# Fitting a nanobody to a DUF3227 domain-containing protein

How does a binder cover a surface where oily side chains sit beside acidic ones? Burying the first is usually favorable, while taking water away from the second has a cost. This is the problem posed by a largely helical site on a DUF3227 domain-containing protein from unclassified Candidatus Bathyarchaeota.

Target sequence: MSEKQTNQKKKLGDASLNEAKKKFNELLVESILEGLDFGEVVLRFLELKSQVKRDSIAEKPELFVEKLEDLLGVWMADIFEERILRILCGKLGIEYSVIDALTFSNAVKKSLKEYLKTCQNGT

Starting nanobody: QLQLVESGGGLVQAGGSMRLSCAASRNIVDLRAGWHRQAPGKQRELVAKIRGRGKHYADSVKGRFTISRDNTKNTVYLQMNSLKVEDTAVYYCAAFDAETLTVYWGQGTQVTVSS

Predicted starting complex, target first:
């Protein structure tokens, strides 16, 4: 393999990683929309009034949780957080027990790590 | 109906430790449980909650407080270490039934941290 081929593979690997992160965020948004009662309405409200950005929730899951709790209270938000994570695990093919002891934010971060491992192995 | 009774509060010096207990009148293994606190002039805030194996803490108490439960005794605990004057509050036990959307509260126990 030439150095040129090796450098080109590294650049494609970085672009593939960015695509994997974007796909993960899309799966997370799908999980949010499926897990929340009236999910599109709630997520739209958070986007308009609470500076939650749909295209980057996975980058700042703490903000999503904070604003969801502000809107719904901590106990109702806890129900939806569990639903969202169970749906996300189903979409990723990850057992819920891998993340069931974590906060929502840390569960999202752990799930991203697990997802990226499967993407690297499949590349 | 569910009754929750807190115990273990009192006066403690800053840097000290204290363990709160919340005894439930019946089995609460299927409920979410937690501790809230209310300092004078402030709103009641979540301190810690537990659901199954999952535990969550307010940022102000992370690393200092530990929530746990003993389902054989229908009891939820809050171990509080490295206490600060800012931890002074009435501490309330809560249990939440997600099927009925009902929050049950204890009557509270005073924790006072002196400098």
């Amino acid at each position: 393999m030439s150095e040129k081929q090796t450098n080109q593979k590294k650049k494609l690997g970085d672009a593939s990683l960015n695509e994997a992160k974007k796909k993960f965020n899309e799966l997370l948004v799908e999980s949010i929309l499926e897990g929340l009662d009236f999910g599109e309405v709630v997520l739209r409200f958070l986007e308009l009034k609470s500076q939650v950005k749909r295209d980057s929730i996975a980058e700042k899951p703490e903000l999503f949780v904070e604003k969801l709790e502000d809107l719904l209270g901590v106990w109702m938000a806890d129900i939806f957080e569990e639903r969202i994570l169970r749906i996300l695990c189903g979409k990723l093919g990850i057992e819920y027990s891998v993340i069931d002891a974590l906060t929502f934010s840390n569960a999202v971060k752990k799930s991203l790590k697990e997802y990226l491992k499967t993407c690297q192995n499949g590349t | 109906q569910l009754q929750l009774v807190e115990s273990g509060g009192g006066l403690v010096q800053a840097g000290g430790s204290m363990r709160l207990s919340c005894a439930a009148s019946r089995n609460i293994v299927d409920l979410r449980a937690g501790w809230h606190r209310q300092a004078p002039g402030k709103q009641r805030e979540l301190v810690a909650k537990i659901r199954g194996r999952g535990k969550h803490y307010a940022d102000s108490v992370k690393g200092r407080f530990t929530i746990s439960r003993d389902n054989t005794k229908n009891t939820v605990y809050l171990q509080m270490n490295s206490l600060k004057v800012e931890d002074t509050a009435v501490y309330y036990c809560a249990a939440f039934d997600a099927e009925t959307l009902t929050v049950y509260w204890g009557q509270g126990t005073q924790v006072t941290v002196s400098s």

Structures and outcomes alike are computed: a prediction, not an assay, decides each verdict. Each candidate is compared with the parent sequence, meaning the best design so far. Edits are always in the binder, and numbering runs sequentially along each chain, not by an antibody scheme.

1. Problem: Lys49 in CDR2 lies against the target's Trp75 and forms a salt bridge with its Asp78. Is tyrosine in place of Lys49 predicted to be affinity-enhancing, affinity-reducing or neutral? Solution: Strongly affinity-reducing. No reliable binding arrangement emerges, perhaps because a bulky, neutral ring cannot replace the charge pairing.

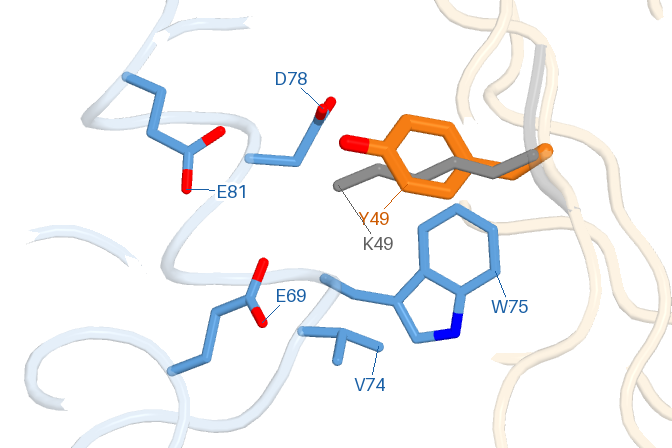
Tyrosine (orange) in place of Lys49 (gray), laid onto the parent's pose, with target residues including Val74, Trp75 and Asp78 in blue. Here and below, any dashes link polar atoms that lie close in one sampled model; a bond that most other predictions lack is treated as absent in the text.

2. Problem: Gly54 in CDR2 only grazes the target's Asp100 and Ala101. Is the candidate with valine in place of Gly54 predicted to bind more strongly? Solution: Yes, it appears to, and the edit is kept. Valine rests on Ala101 and Leu102 in a target loop, probably burying nonpolar surface that glycine leaves open.

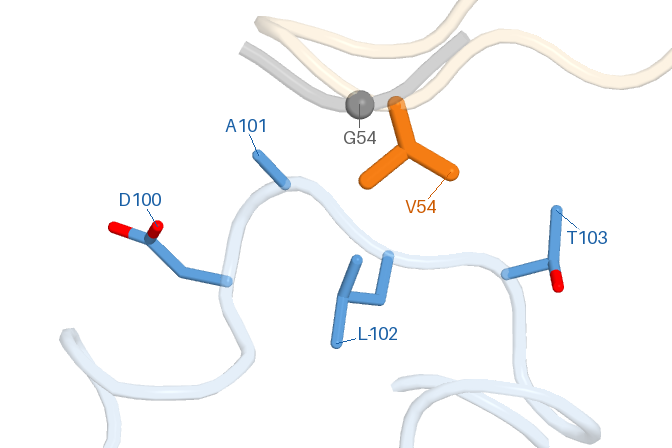
Valine in place of Gly54, with target residues Asp100 through Thr103.

3. Problem: Arg32 in CDR1 lies along the target's Trp75, Asp78 and Ile79, forming salt bridges with Asp78 and Glu82. Will asparagine in place of Arg32 strengthen the modelled engagement? Solution: No, it weakens greatly. The binder cannot be placed with confidence, likely because short, neutral asparagine lacks both arginine's reach and its charged tip.

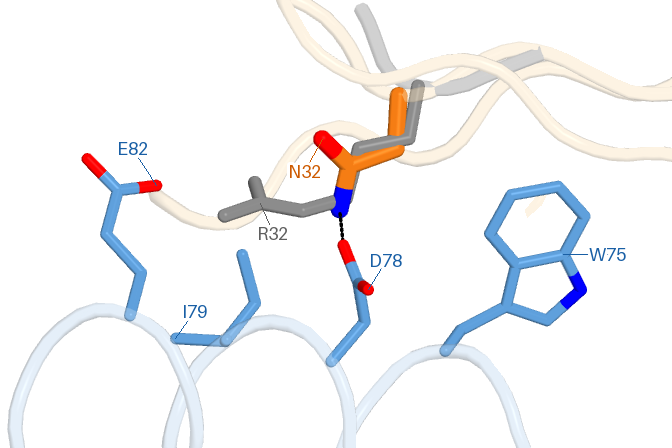
Asparagine in place of Arg32, with the target's Trp75, Asp78, Ile79 and Glu82.

4. Problem: Gly34 in CDR1 just brushes the target's Trp75. Does glutamine in place of Gly34 enhance, reduce or preserve predicted affinity? Solution: It reduces it sharply. Glutamine and binder Ala94 now meet that tryptophan, but binder His36 and Lys49 lose it, and binder Ala98 leaves target Ile79. The added bulk seems to unseat the ring.

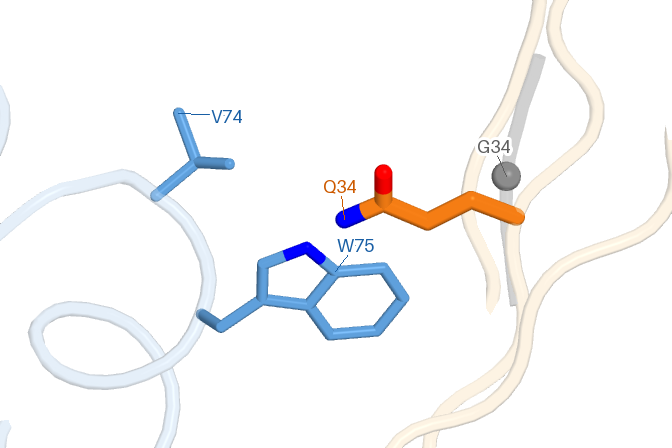
Glutamine in place of Gly34, with the target's Val74 and Trp75.

5. Problem: At the same glancing contact, is isoleucine in place of Gly34 predicted to give stronger binding? Solution: No, it appears far weaker. Isoleucine reaches target Trp75, but binder His36 and Lys49 again lose the ring, and binder Leu101 leaves target Met76. Crowding looks a likelier cause than polarity.

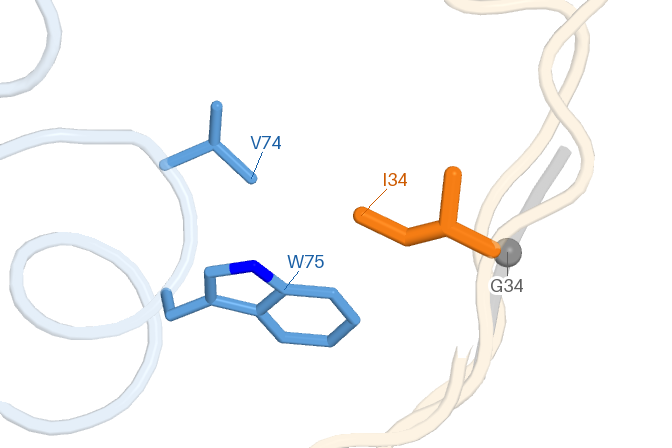
Isoleucine in place of Gly34, with the target's Val74 and Trp75.

6. Problem: Val103 in CDR3 sits against the target's Trp75. Will leucine in place of Val103 let the modelled binder engage more strongly? Solution: Yes, more strongly, and the edit joins the parent sequence. Leucine keeps the contact, binder His36 trades packing for a hydrogen bond to that tryptophan, and binder Lys49 loses a salt bridge to target Glu69. The longer side chain may fit the ring better.

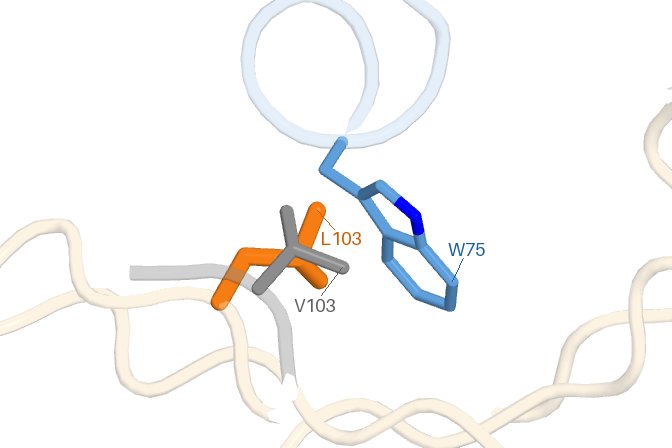
Leucine in place of Val103, with the target's Trp75.

7. Problem: Gly34 still scarcely meets the target's Trp75. Is alanine in place of Gly34 expected to be affinity-enhancing, affinity-reducing or neutral? Solution: Strongly affinity-reducing. Alanine touches the ring, while binder His36 loses its hydrogen bond and binder Lys49 shifts from target Trp75 to Val74. Even a methyl group seems too much here.

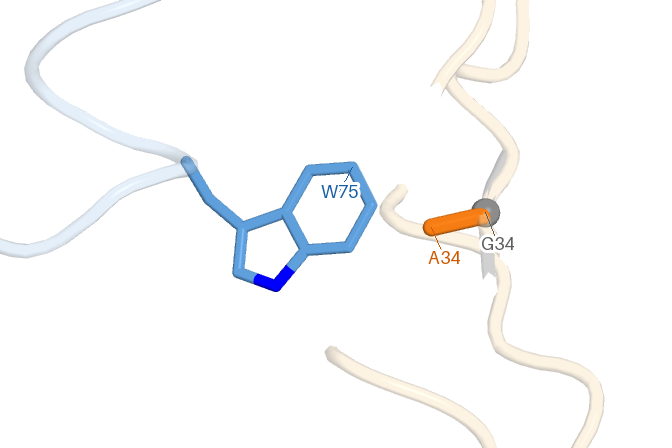
Alanine in place of Gly34, with the target's Trp75.

8. Problem: Arg51 in CDR2 rests against the target's Asp78 and Glu82 and pairs with their charges. Is the candidate with phenylalanine in place of Arg51 predicted to bind more strongly? Solution: No, it appears to bind more weakly. The ring only skims target Glu82, and the lost salt bridges probably explain the decline.

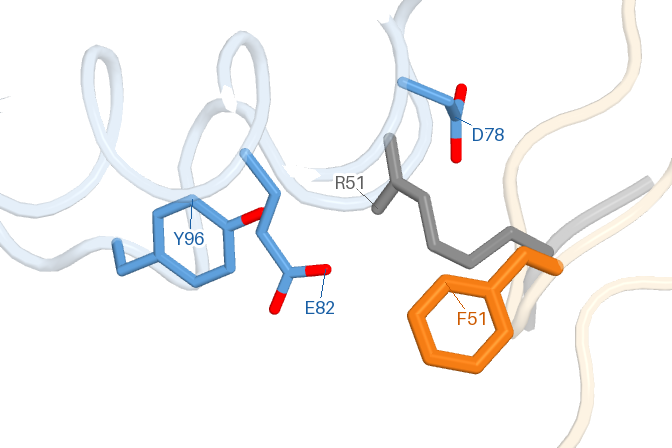
Phenylalanine in place of Arg51, with the target's Asp78, Glu82 and Tyr96.

9. Problem: His56 in CDR2 makes faint contact with the target's Thr103. Will aspartate in place of His56 strengthen the computed engagement? Solution: Yes, and the edit is carried forward. Aspartate settles against that threonine, and binder His36 returns from hydrogen bonding to packing against target Trp75. The closer fit may help, but aspartate also lies near the like charge of target Glu69, so the contacts do not fully explain the gain.

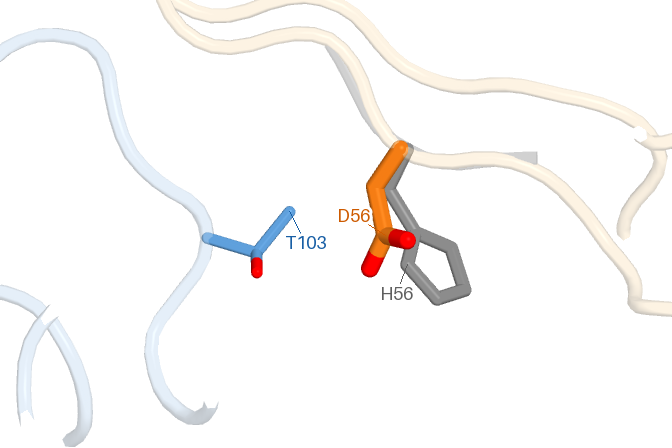
Aspartate in place of His56, with the target's Thr103.

10. Problem: Arg32 spans the target's Trp75, Ile79, Asp78 and Glu82. Does serine in place of Arg32 enhance, reduce or preserve predicted affinity? Solution: It reduces it greatly. Serine keeps only the tryptophan contact, and binder Arg51 stops packing against target Glu82. Losing salt bridges and packing together is the likely cost.

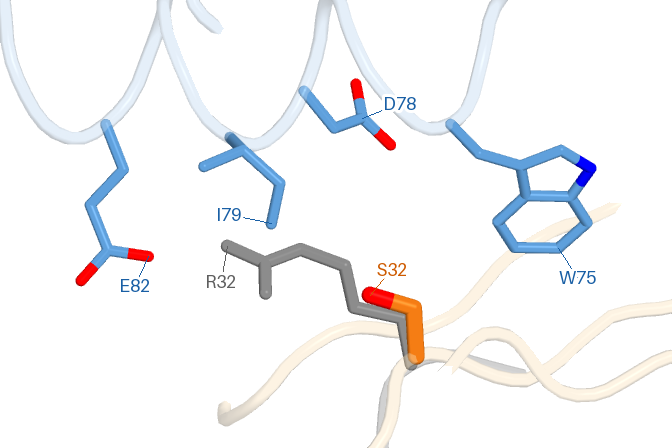
Serine in place of Arg32, with the target's Trp75, Asp78, Ile79 and Glu82.

11. Problem: Phe96 in CDR3 presses against the target's Trp75 and Ile79. Is tryptophan in place of Phe96 predicted to give stronger binding? Solution: No, it appears weaker. The larger ring keeps those partners and adds target Met76, while binder His36 gains a hydrogen bond to target Trp75. These contacts do not account for the loss, though the shape may fit less well.

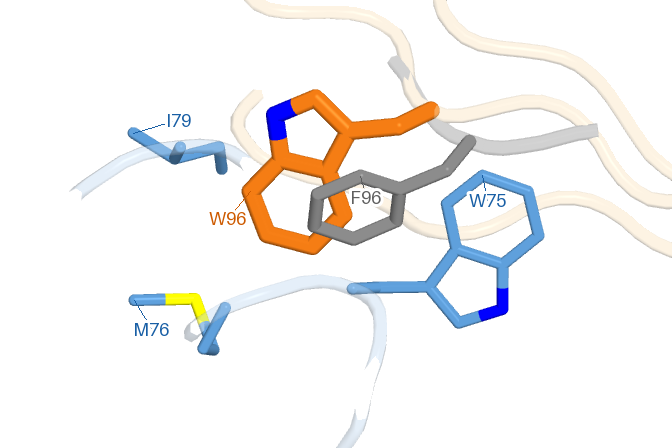
Tryptophan in place of Phe96, with the target's Trp75, Met76 and Ile79.

12. Problem: Lys55 in CDR2 hardly reaches the target's Thr103. Will leucine in place of Lys55 let the modelled binder engage more strongly? Solution: No, about as strongly, so lysine stays. Leucine is just as peripheral, which suggests that this side chain contributes little.

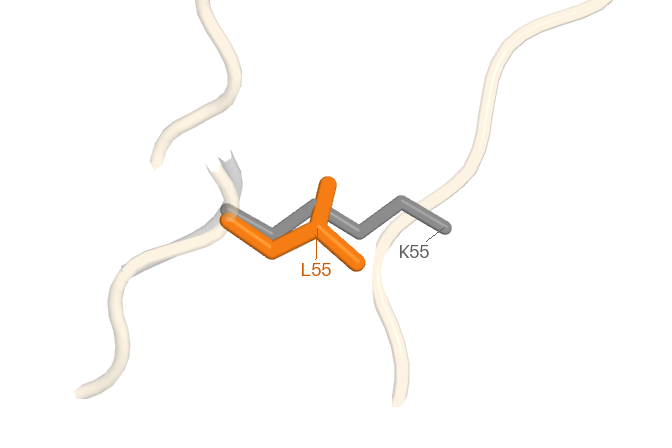
Leucine in place of Lys55, with no target residue near enough to draw.

13. Problem: Phe96 covers the target's Trp75 and Ile79. Is valine in place of Phe96 predicted to be affinity-enhancing, affinity-reducing or neutral? Solution: Affinity-reducing. Valine holds the tryptophan but loses the isoleucine. Binder Arg32 gains a hydrogen bond to the backbone of target Asp78, while target Trp75 gains a hydrogen bond with binder His36 and contact with binder Ala94. These apparently cannot make up for the missing ring.

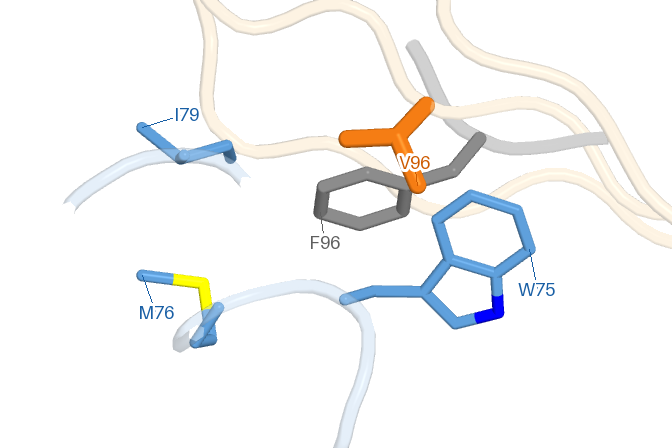
Valine in place of Phe96, with the target's Trp75, Met76 and Ile79.

14. Problem: Against the same nonpolar patch, is isoleucine in place of Phe96 predicted to give stronger binding? Solution: No, it appears weaker. Isoleucine reaches both target Trp75 and Ile79, with the same gains elsewhere as valine. Phenylalanine's size and flat shape may matter more than simply touching these partners.

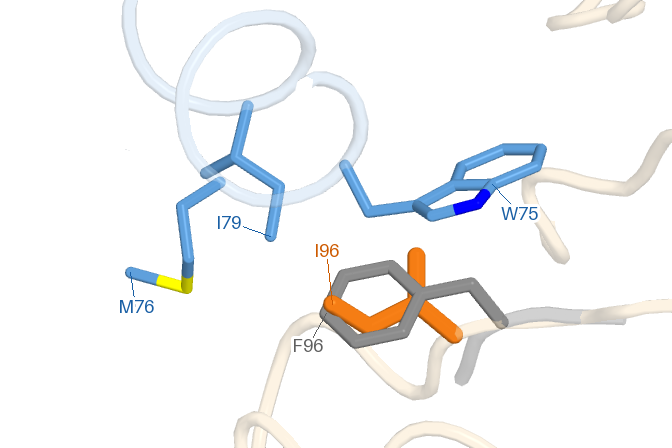
Isoleucine in place of Phe96, with the target's Trp75, Met76 and Ile79.

15. Problem: Arg53 in CDR2 forms a salt bridge with the target's Asp100 and leans on its Ala101. Will leucine in place of Arg53 strengthen the computed engagement? Solution: No, it is about the same, and arginine stays. Leucine keeps the alanine contact without the salt bridge, so that charge pair probably adds little.

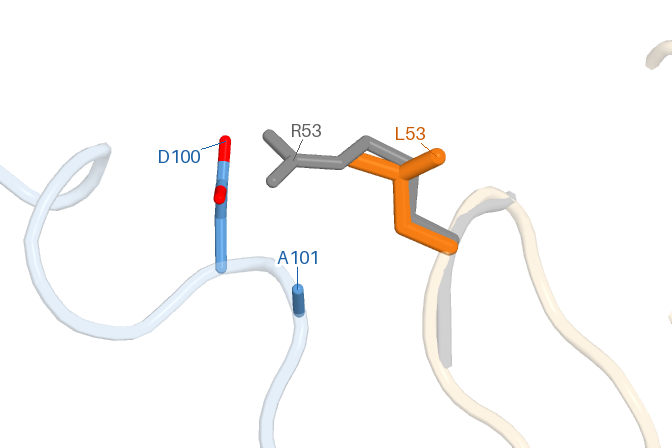
Leucine in place of Arg53, with the target's Asp100 and Ala101.

16. Problem: Arg51 pairs with the target's Asp78 and Glu82. Does glutamine in place of Arg51 enhance, reduce or preserve predicted affinity? Solution: It reduces it severely, leaving no dependable model of the complex. As with phenylalanine, the missing positive charge is the likely cause, and polarity alone seems no substitute.

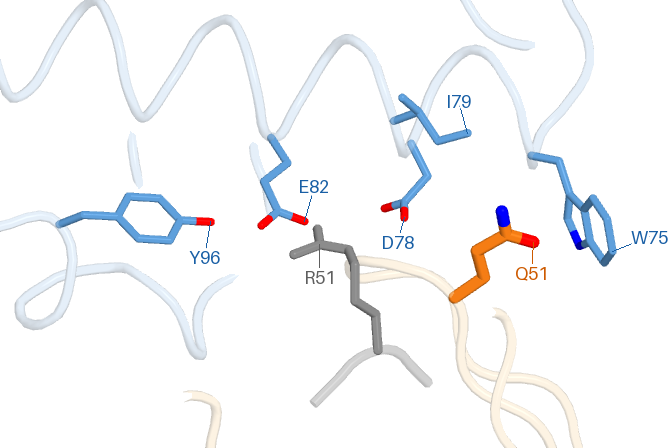
Glutamine in place of Arg51, with target residues including Asp78 and Glu82.

17. Problem: Arg32 bridges those same acids while touching the target's Trp75 and Ile79. Is the candidate with lysine in place of Arg32 predicted to bind more strongly? Solution: No, it appears to bind far more weakly. Lysine retains the salt bridges and the tryptophan contact but loses target Ile79. Charge alone seems insufficient without arginine's broad, flat guanidinium group.

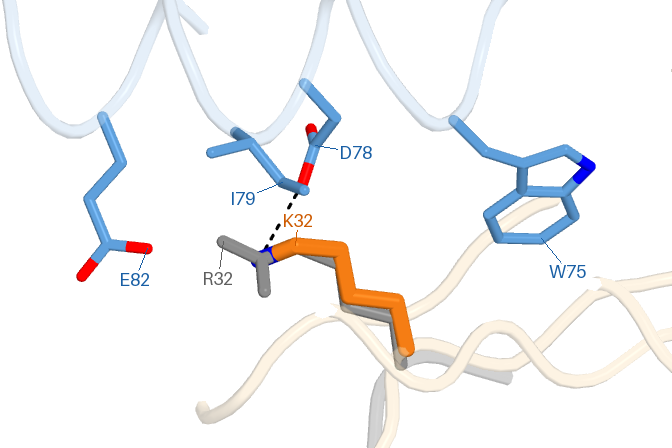
Lysine in place of Arg32, with the target's Trp75, Asp78, Ile79 and Glu82.

18. Problem: Arg32 meets both the acidic and the nonpolar residues of this helix. Will leucine in place of Arg32 let the modelled binder engage more strongly? Solution: No, much less strongly. Leucine touches target Trp75 and Asp78 but loses Ile79 and the salt bridges. Binder Lys49 leaves the tryptophan, binder Ala94 meets it, and binder Arg53 settles against target Asp100. Covering an acid with a side chain that cannot pair with it is probably costly.

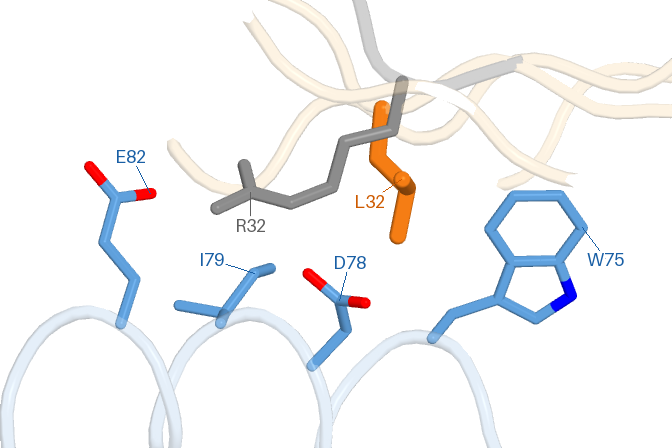
Leucine in place of Arg32, with the target's Trp75, Asp78, Ile79 and Glu82.

The best design of the series is candidate 9, which carries valine in place of Gly54, leucine in place of Val103 and aspartate in place of His56. It is predicted to bind far better than the starting nanobody, with a confidently modelled interface.

Final sequence: QLQLVESGGGLVQAGGSMRLSCAASRNIVDLRAGWHRQAPGKQRELVAKIRGRVKDYADSVKGRFTISRDNTKNTVYLQMNSLKVEDTAVYYCAAFDAETLTLYWGQGTQVTVSS

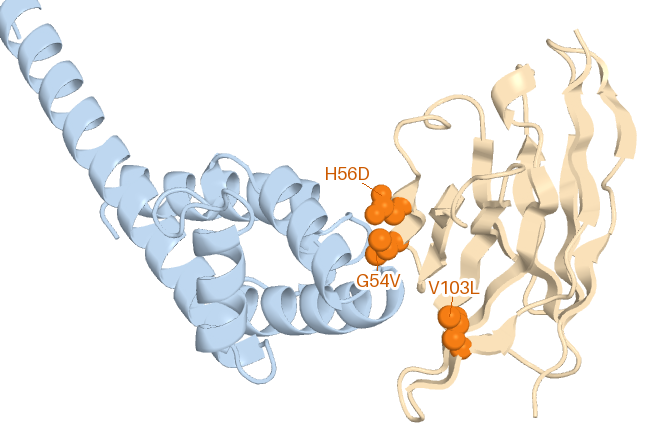
The final complex, with the target in pale blue, the binder in pale orange and the side chains that differ from the start as orange spheres.

What does this target want from a binder? Around the target's Trp75, the predictions favor a close, largely nonpolar fit, with binder Phe96 and Leu103 against the ring and Gly34 leaving it room. Binder His36, Leu46, Ala98 and Leu101 also line this patch, though no candidate tests them. For the target's Asp78 and Glu82, they favor the positive charges of binder Arg32, Lys49 and Arg51. Along the target's loop, they favor compact side chains that make contact, binder Val54 and Asp56, while binder positions 53 and 55 each tolerate leucine.

The predictions argue against adding a side chain at binder position 34, removing the charge at 49 or 51, exchanging Phe96 for a larger ring or an aliphatic group, and replacing Arg32, even with lysine.